Scientist: Let's lay out the sequences first. The target is a STAS domain-containing protein from Archaea: MYKLEFLGDNNFYLKVIGNFPPTVAETFKDEFLKKTEDLDSFSVIVDLSNADLVRLSSIDIILDLLKENNKKLTKSAYIIIHNPPLSEELKYVIEEAKSPKRKIVKSLKEAKKWIGIKDVIIHREDSE
The starting binder is an antibody Fv, heavy and light chains: VH: QVQLQQSGPGLVKPSGTLSLTCAVSGASISKGYLWSWVRQSPGRGLEWIGGILNGRIAVYSPSLKSRVTMSVDQPKNQFSLHLTSVTAADTAVYYCARFGDDSGYWGQGTLVTVSS VL: DIQLTQSPSSLSVSVGDRVTITCRASQAIYNFLAWYQQKPGKAPKLLLYAASNLQSGVPSRFSGSGSGTDFTLTISSLQPEDFATYYCQHQSLRRFFGGGTKVEIK

Computed backbone of the complex, before any changes:
């Protein structure tokens, strides 16, 4: 399951809850591409604090999405708290996408700092 | 289908390098699977050594990382294990395997003995 | 690193018995757990994946349950061909195994 929130100024917040199976990954890919089709650039906070491991079958879908987004992406931050196996998977994904604009962080505060926003209220942060 | 056929020497001298190759038929090693090596020493269980994801990125067991390398020969559709500085503790049956979300294919196993 | 602890380490059972084997993970792994069967001199064979999904060709007497840290493999009525060693495996990039459970004839 995921929740997507537009934060204004071409910034997005994505929260992933549980695993990210291929069907959910495809649904997210379609929604995000549609919401960003008219934007020249955007930044994303990806909140993985309530996520489990990503299935190997979803890795290819995620890599395709990251490659598609590379031209428009300004910065993204991935929040992982106390999940070494998920952190290992994401390091592989970011490295394979060859994208220095993407960073793993340990808190929302660090994520906001990385993408360059402050004092933004994120309504979907508390989702279970 | 998918078949994994192992080759390599069954005897290695102490301090030497253990080298095994796994030939794959019925699937491409560049697919989104974890092409792995697993060993089983006498009186012990299965130990995952490492794998190559998508034929490109190696991931190794932390306990063996300093002594292990893995490589891919894409034209031959083969992947290989190299374990350096072997001792008697490395005597085991070695398997190659393909791990997916819903699959696990295995080679037949190769007993490798480390002895002078 | 994820540690998988299987119990018991061995079982002495009869044909027709219900067999239950447990696997505990040192931290939550959702349902990313596989079960393998291994007979002497043979490579392991996948029985279940994602904790509860039966692999094609595996008899329905095998079932799996659990999520998070506690997982079980159940054989509802043991058959002669089920005497083997059973391993759980974490289904991540690092494919660590449990210590195994040997199911042997009483």
């Amino acid at each position: 399951m995921y929740k997507l929130e537009f934060l204004g100024d071409n910034n997005f917040y994505l929260k992933v809850i549980g695993n990210f199976p291929p069907t959910v990954a495809e649904t997210f890919k379609d929604e995000f591409l549609k919401k960003t089709e008219d934007l020249d650039s955007f930044s994303v906070i990806v909140d993985l604090s309530n996520a489990d491991l990503v299935r190997l079958s979803s890795i290819d879908i995620i890599l395709d999405l990251l490659k598609e987004n590379n031209k428009k992406l300004t910065k993204s931050a991935y929040i992982i708290i106390h999940n070494p196996p998920l952190s290992e998977e994401l390091k592989y994904v970011i490295e394979e996408a060859k994208s220095p604009k993407r960073k793993i962080v340990k808190s929302l505060k660090e994520a906001k700092k990385w993408i360059g926003i402050k004092d933004v209220i994120i309504h979907r942060e508390d989702s279970e | 289908q998918v078949q994994l056929q192992q080759s390599g020497p069954g005897l290695v001298k102490p301090s030497g390098t253990l080298s095994l190759t796994c030939a794959v038929s019925g699937a491409s090693i560049s697919k989104g699977y974890l092409w792995s090596w697993v060993r089983q020493s006498p009186g012990r269980g299965l130990e995952w050594i490492g794998g190559i994801l998508n034929g490109r990125i190696a991931v190794y067991s932390p306990s063996l990382k300093s002594r292990v390398t893995m490589s891919v020969d894409q034209p031959k559709n083969q992947f290989s294990l190299h374990l350096t500085s072997v001792t008697a503790a490395d005597t085991a049956v070695y398997y190659c395997a393909r791990f997916g979300d819903d699959s696990g294919y295995w080679g037949q196993g190769t007993l490798v003995t480390v002895s002078s | 690193d994820i540690q998988l602890t299987q119990s018991p380490s061995s079982l002495s059972v009869s044909v027709g018995d219900r067999v239950t084997i447990t696997c505990r993970a040192s931290q939550a792994i959702y349902n990313f757990l596989a079960w393998y069967q291994q007979k002497p001199g043979k490579a392991p064979k996948l029985l279940l994946y994602a904790a509860s999904n039966l692999q094609s060709g595996v008899p329905s007497r095998f079932s799996g349950s659990g999520s998070g840290t506690d997982f079980t493999l159940t054989i509802s009525s043991l058959q002669p061909e089920d005497f083997a060693t059973y391993y759980c495996q974490h289904q991540s990039l690092r494919r660590f195994f449990g210590g195994g459970t040997k199911v042997e004839i009483k």
Which part of the target matters?

Colleague: A patch of helices with neighbouring loops. It offers greasy side chains (L56, I59, L63, Y92), acids (D60, D64, E88, E89, E96) and two bases, R55 and K67. P84 and P85 lie at one edge, and D52 and L53 in a loop. Binder residues are counted straight along each chain. The structures are computed, and every effect on binding comes from a structure prediction model's scoring of the interface, not from a measurement.

Scientist: Start with light Q91E, in CDR-L3. What does a negative charge do there?

Colleague: The variant is inferior by the score, so the start remains the incumbent. Neither Q91 nor E91 has a confidently predicted position against the target, so no contact explains the drop. All we know is that a neutral amide becomes an acid.

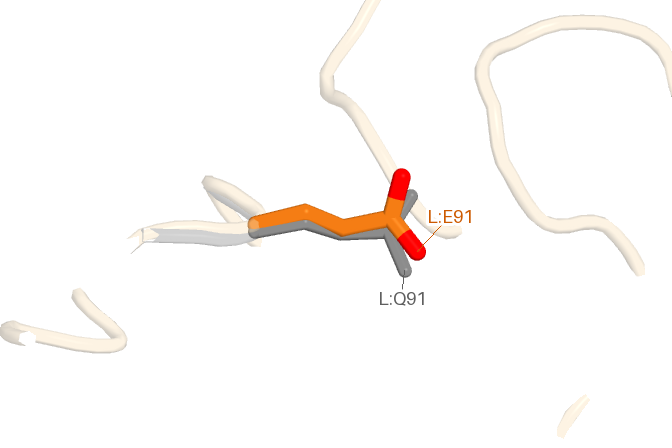
Light Q91E, with the old side chain in gray and the new one in orange, the old binder laid onto the new pose; no target residue is close enough to be drawn. Only one of the repeated predictions is pictured each time, with dashes for its possible hydrogen bonds; the text goes by what most predictions agree on, which may be fewer bonds.

Scientist: Next, heavy G100T+D101N, both in CDR-H3?

Colleague: This pair is a poorer predicted binder than the incumbent, which stays. G100T adds bulk and D101N removes a negative charge, but the model places neither version reliably. The two effects can't be separated.

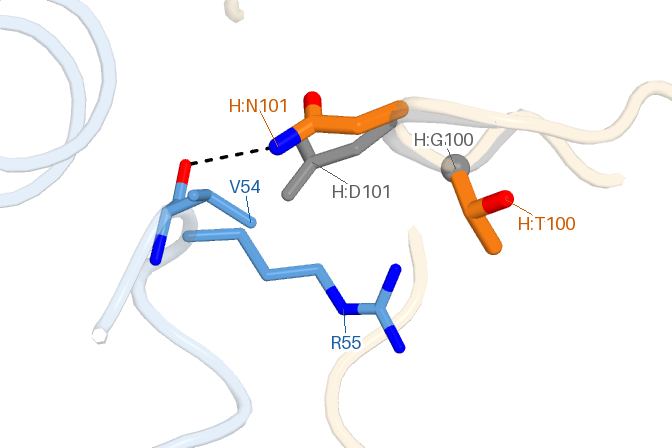
Heavy G100T+D101N, the old binder laid onto the new pose, with target residues V54 and R55.

Scientist: And heavy D101K+light H90D, which puts a base in CDR-H3 and an acid in CDR-L3?

Colleague: It is predicted to bind worse, and the incumbent is unchanged. Again there is no trustworthy pose on either side of the comparison, so the cause stays open.

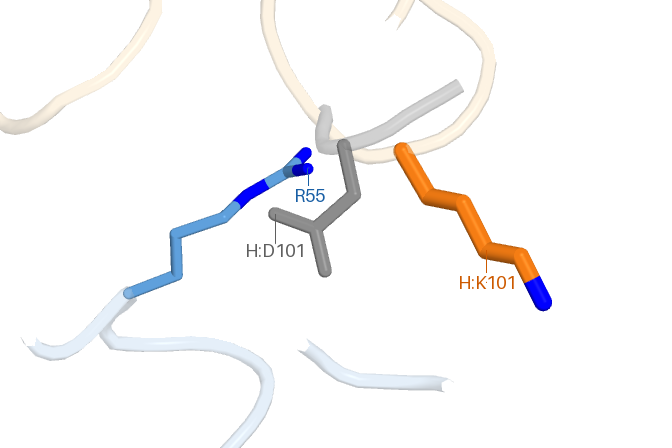
Heavy D101K, the old binder laid onto the new pose, with target residue R55.

Scientist: What about light Y30R+R95N, which adds a positive charge in CDR-L1 and removes one in CDR-L3?

Colleague: Inferior by the score, and not carried forward. The modelled contacts are too uncertain to say which mutation hurts, or how.

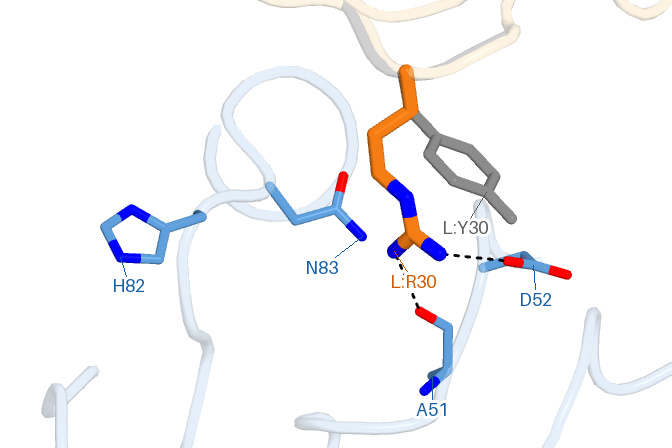
Light Y30R, the old binder laid onto the new pose, with target residues A51, D52, H82 and N83.

Scientist: Now a single mutation, light N31D, in CDR-L1.

Colleague: This variant is a far better predicted binder and becomes the incumbent. N31 has no dependable contact, whereas D31 forms a salt bridge with the target's R55. The likely reason is charge: an acid can pair with that arginine, and a neutral asparagine cannot.

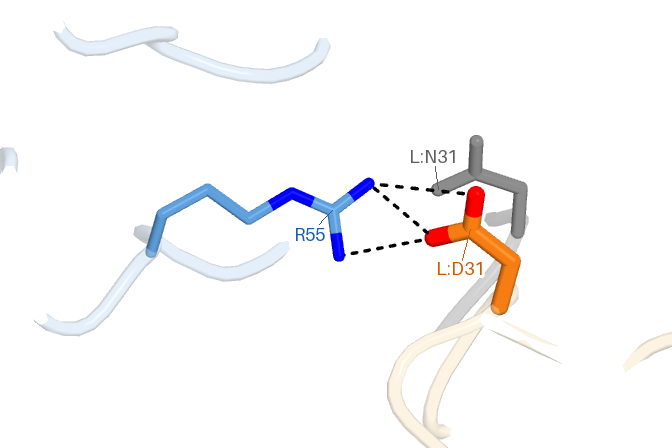
Light N31D, with target residue R55.

Scientist: With D31 in place, try heavy R56I+light Y30R. R56 is in CDR-H2.

Colleague: The pair is predicted to bind worse, so the incumbent holds. Heavy R56 sits near the target's K67, a like charge, and I56 packs against K67 instead. Light Y30 hydrogen-bonds to D52 and rests on D52 and L53. R30 gains a salt bridge with D52 and touches N19, but loses L53. Perhaps the aromatic ring suits this mixed spot better than a second charge does, though the pairing leaves that unproven.

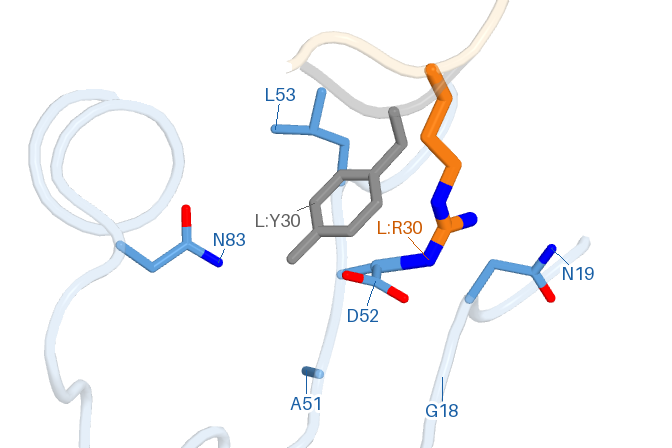
Light Y30R, with target residues G18, N19, A51, D52, L53 and N83.

Scientist: Heavy R56K+light D31N?

Colleague: Far inferior by the score, and the incumbent stays. D31N undoes the earlier gain: the salt bridge with the target's R55 goes, and so does the confident pose. Losing that acid probably matters most, since N31 already lacked a clear pose beside R56. What K56 adds to the damage can't be read here.

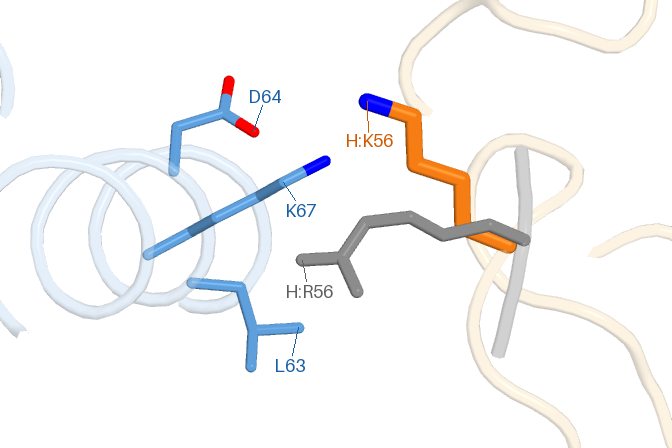
Heavy R56K, the variant laid onto the earlier design's pose, with target residues L63, D64 and K67.

Scientist: Heavy I57L+Y60S, again in and around CDR-H2?

Colleague: A better predicted binder, and both mutations join the incumbent. L57 packs on the target's L63 and E96, just as I57 does. Y60 only grazes Y92, and S60 has no steady contact. Elsewhere, heavy L34 now packs on L56 and heavy L53 on D60. A small shift of the loop might explain this, but neither mutation can be credited alone.

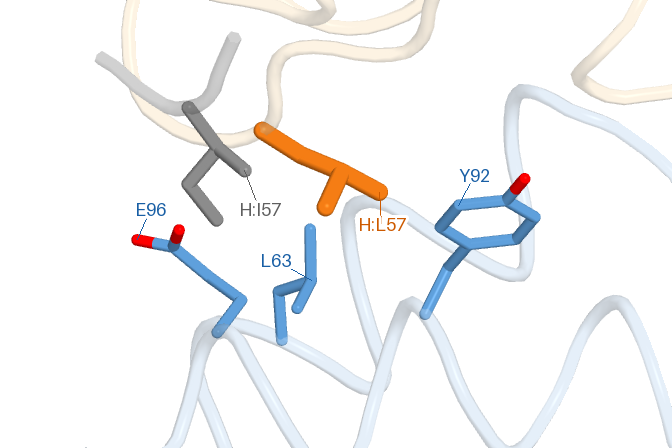
Heavy I57L, with target residues L63, Y92 and E96.

Scientist: Does the loop tolerate heavy N54Q+L57I?

Colleague: It does: the variant is level with the incumbent by the score, and the incumbent is kept. N54 hydrogen-bonds to D60. The longer Q54 reaches D60 and D64 and packs on L63, while I57 keeps the contacts of L57. S60 also gains a backbone hydrogen bond to Y92. Against that, heavy K31 loses its salt bridge with D64, L34 its packing on L56 and L53 its packing on I59. Gains and losses seem to cancel.

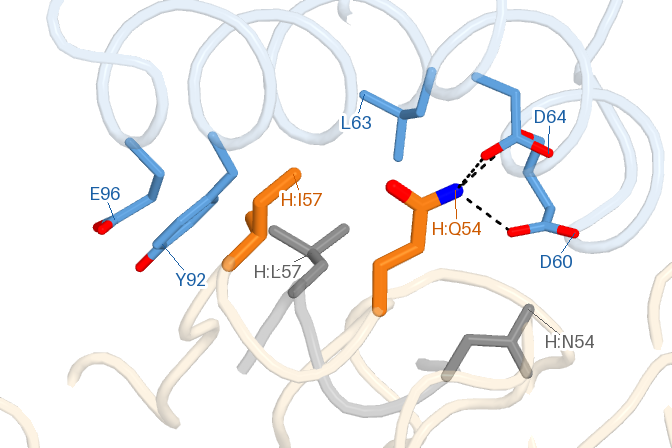
Heavy N54Q+L57I, with target residues D60, L63, D64, Y92 and E96.

Scientist: Light L93W, a much larger side chain in CDR-L3?

Colleague: That variant is predicted to bind far worse and is dropped. L93 packs on the target's I59 and E89, and its backbone hydrogen-bonds to E89. W93 keeps the packing and adds Y92 and V93, but the backbone bond disappears. The extra bulk probably forces a less favourable fit.

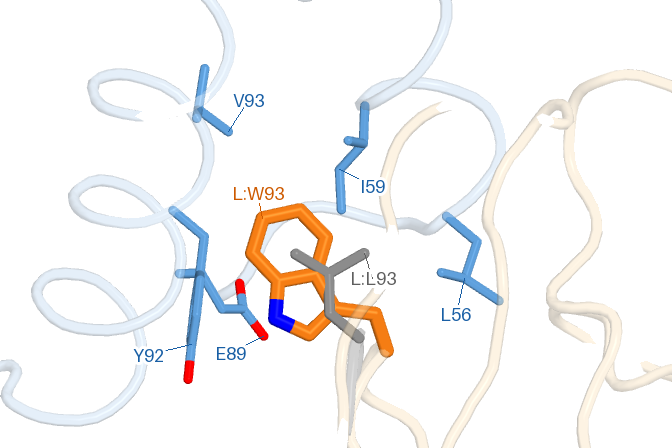
Light L93W, with target residues L56, I59, E89, Y92 and V93.

Scientist: Then a subtler change there, with a second one in CDR-H1: heavy L34Y+light L93I.

Colleague: Also a far poorer predicted binder, so the incumbent stands. I93 keeps E89 but loses I59 and the backbone hydrogen bond. Y34 still packs on L56, while heavy L53 lets go of L56 and heavy L57 picks up V93. The altered shape at 93 may be part of the trouble, but the pair doesn't isolate it.

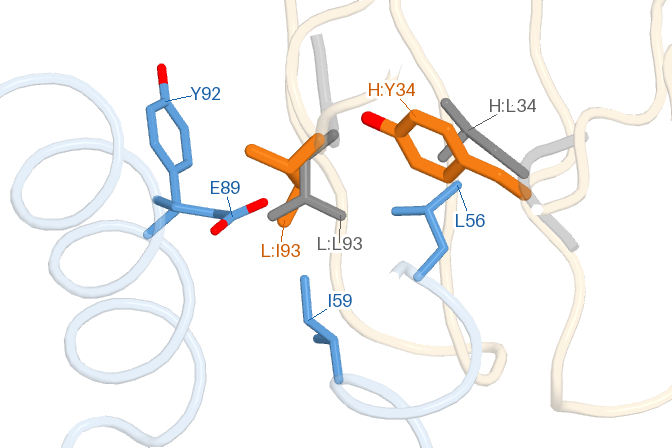
Heavy L34Y+light L93I, with target residues L56, I59, E89 and Y92.

Scientist: Light Q91E returns, now with heavy G55F in CDR-H2. Does the new setting matter?

Colleague: It appears to: this variant is superior by the score and becomes the incumbent. Q91 has no steady contact, whereas E91 forms a salt bridge with the target's R55, an acid meeting a base. Heavy F55 touches nothing steadily, as with G55, so its role is unclear. Light Q27 also comes to pack on P84. The same Q91E fared worse in the start, where no pose was settled.

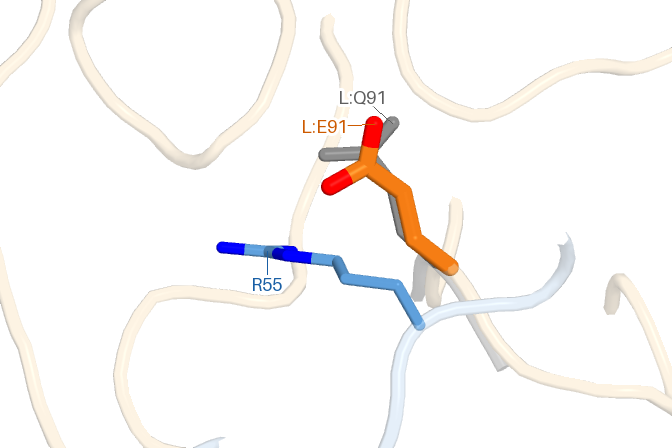
Light Q91E, with target residue R55.

Scientist: Heavy Y33S+L34P, side by side in CDR-H1?

Colleague: Predicted to bind far worse, and rejected. S33 gains a hydrogen bond to D60 where Y33 only brushes L56, and P34 still packs on L56. But K31 loses its salt bridge with D64, G32 its backbone hydrogen bond to D60, and heavy L53 its hold on L56. New contacts from N54 to K67, L57 to V93 and S60 to Y92 don't make up for it. Proline's rigidity may disturb the loop.

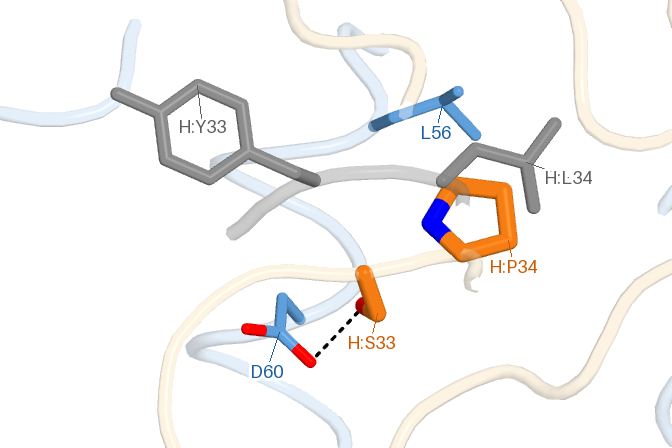
Heavy Y33S+L34P, with target residues L56 and D60.

Scientist: And swapping one base for another, twice: heavy K31R+R56K?

Colleague: Inferior by the score, leaving the incumbent in place. R31 keeps the salt bridge with D64. R56 has its own salt bridge with D64 and packs on K67 and E96, and K56 loses all of that while staying near the like-charged K67. The shorter reach of lysine could account for it, though the two changes are tested together.

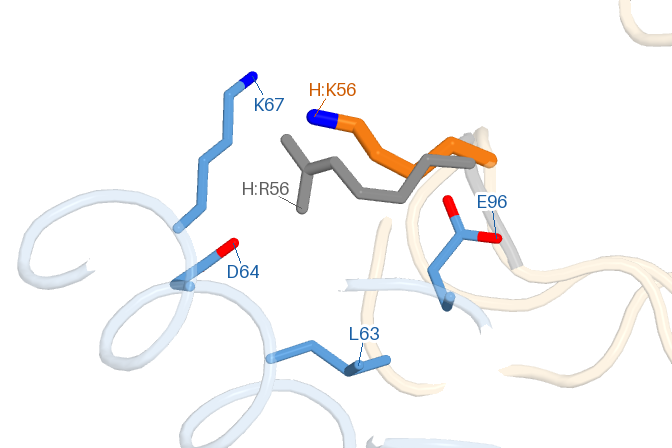
Heavy R56K, with target residues L63, D64, K67 and E96.

Scientist: Heavy L53K, at the tip of CDR-H2?

Colleague: This one is a far poorer predicted binder, and the incumbent survives. L53 packs on the target's L56, I59, D60 and L63. With K53 the confident pose is gone, probably because a charged side chain is a poor match for so greasy a surface.

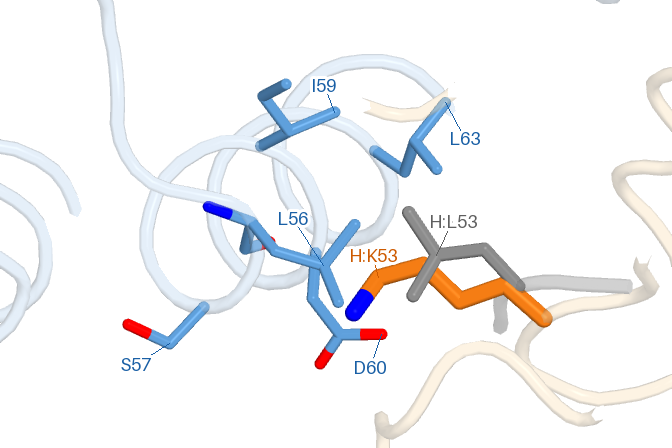
Heavy L53K, the variant laid onto the earlier design's pose, with target residues L56, S57, I59, D60 and L63.

Scientist: So which design stands, and how does it compare with the start?

Colleague: The one carrying heavy G55F+I57L+Y60S and light N31D+Q91E. It is a far better predicted binder than the start, with a confidently modelled interface, though whether it really binds is unknown. Its sequence is: VH: QVQLQQSGPGLVKPSGTLSLTCAVSGASISKGYLWSWVRQSPGRGLEWIGGILNFRLAVSSPSLKSRVTMSVDQPKNQFSLHLTSVTAADTAVYYCARFGDDSGYWGQGTLVTVSS VL: DIQLTQSPSSLSVSVGDRVTITCRASQAIYDFLAWYQQKPGKAPKLLLYAASNLQSGVPSRFSGSGSGTDFTLTISSLQPEDFATYYCQHESLRRFFGGGTKVEIK

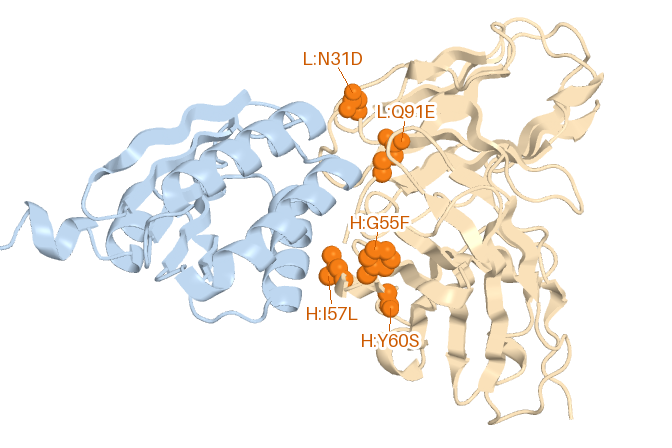
The whole final complex, target in pale blue and binder in pale orange, with the side chains that differ from the start shown as orange spheres.

Scientist: What does this target want from a binder?

Colleague: The predictions favor acids facing the target's R55. Light D31 has the clearest support, and light E91 helps only once the pose is settled. They also favor a greasy centre: heavy L53 on L56, I59 and L63, where lysine fails, and light L93 on I59 and E89, where tryptophan fails and isoleucine loses in a pair. Heavy 57 accepts leucine or isoleucine.

Around that centre, the acids D60 and D64 call for bases and polar groups: heavy K31 and R56 for D64, and heavy N54 for both, with glutamine about as good. Heavy D101 hydrogen-bonds to S57 and to the backbone of L56 and S57, and both replacements tried there lose, though in pairs and without a clear pose. Light Y30 suits D52 and L53 better than arginine seems to, and heavy L34 looks safer than tyrosine or proline, again judging only from pairs.

What to avoid, then, is charge in the greasy centre, bulk at light 93, and the loss of the acid at light 31.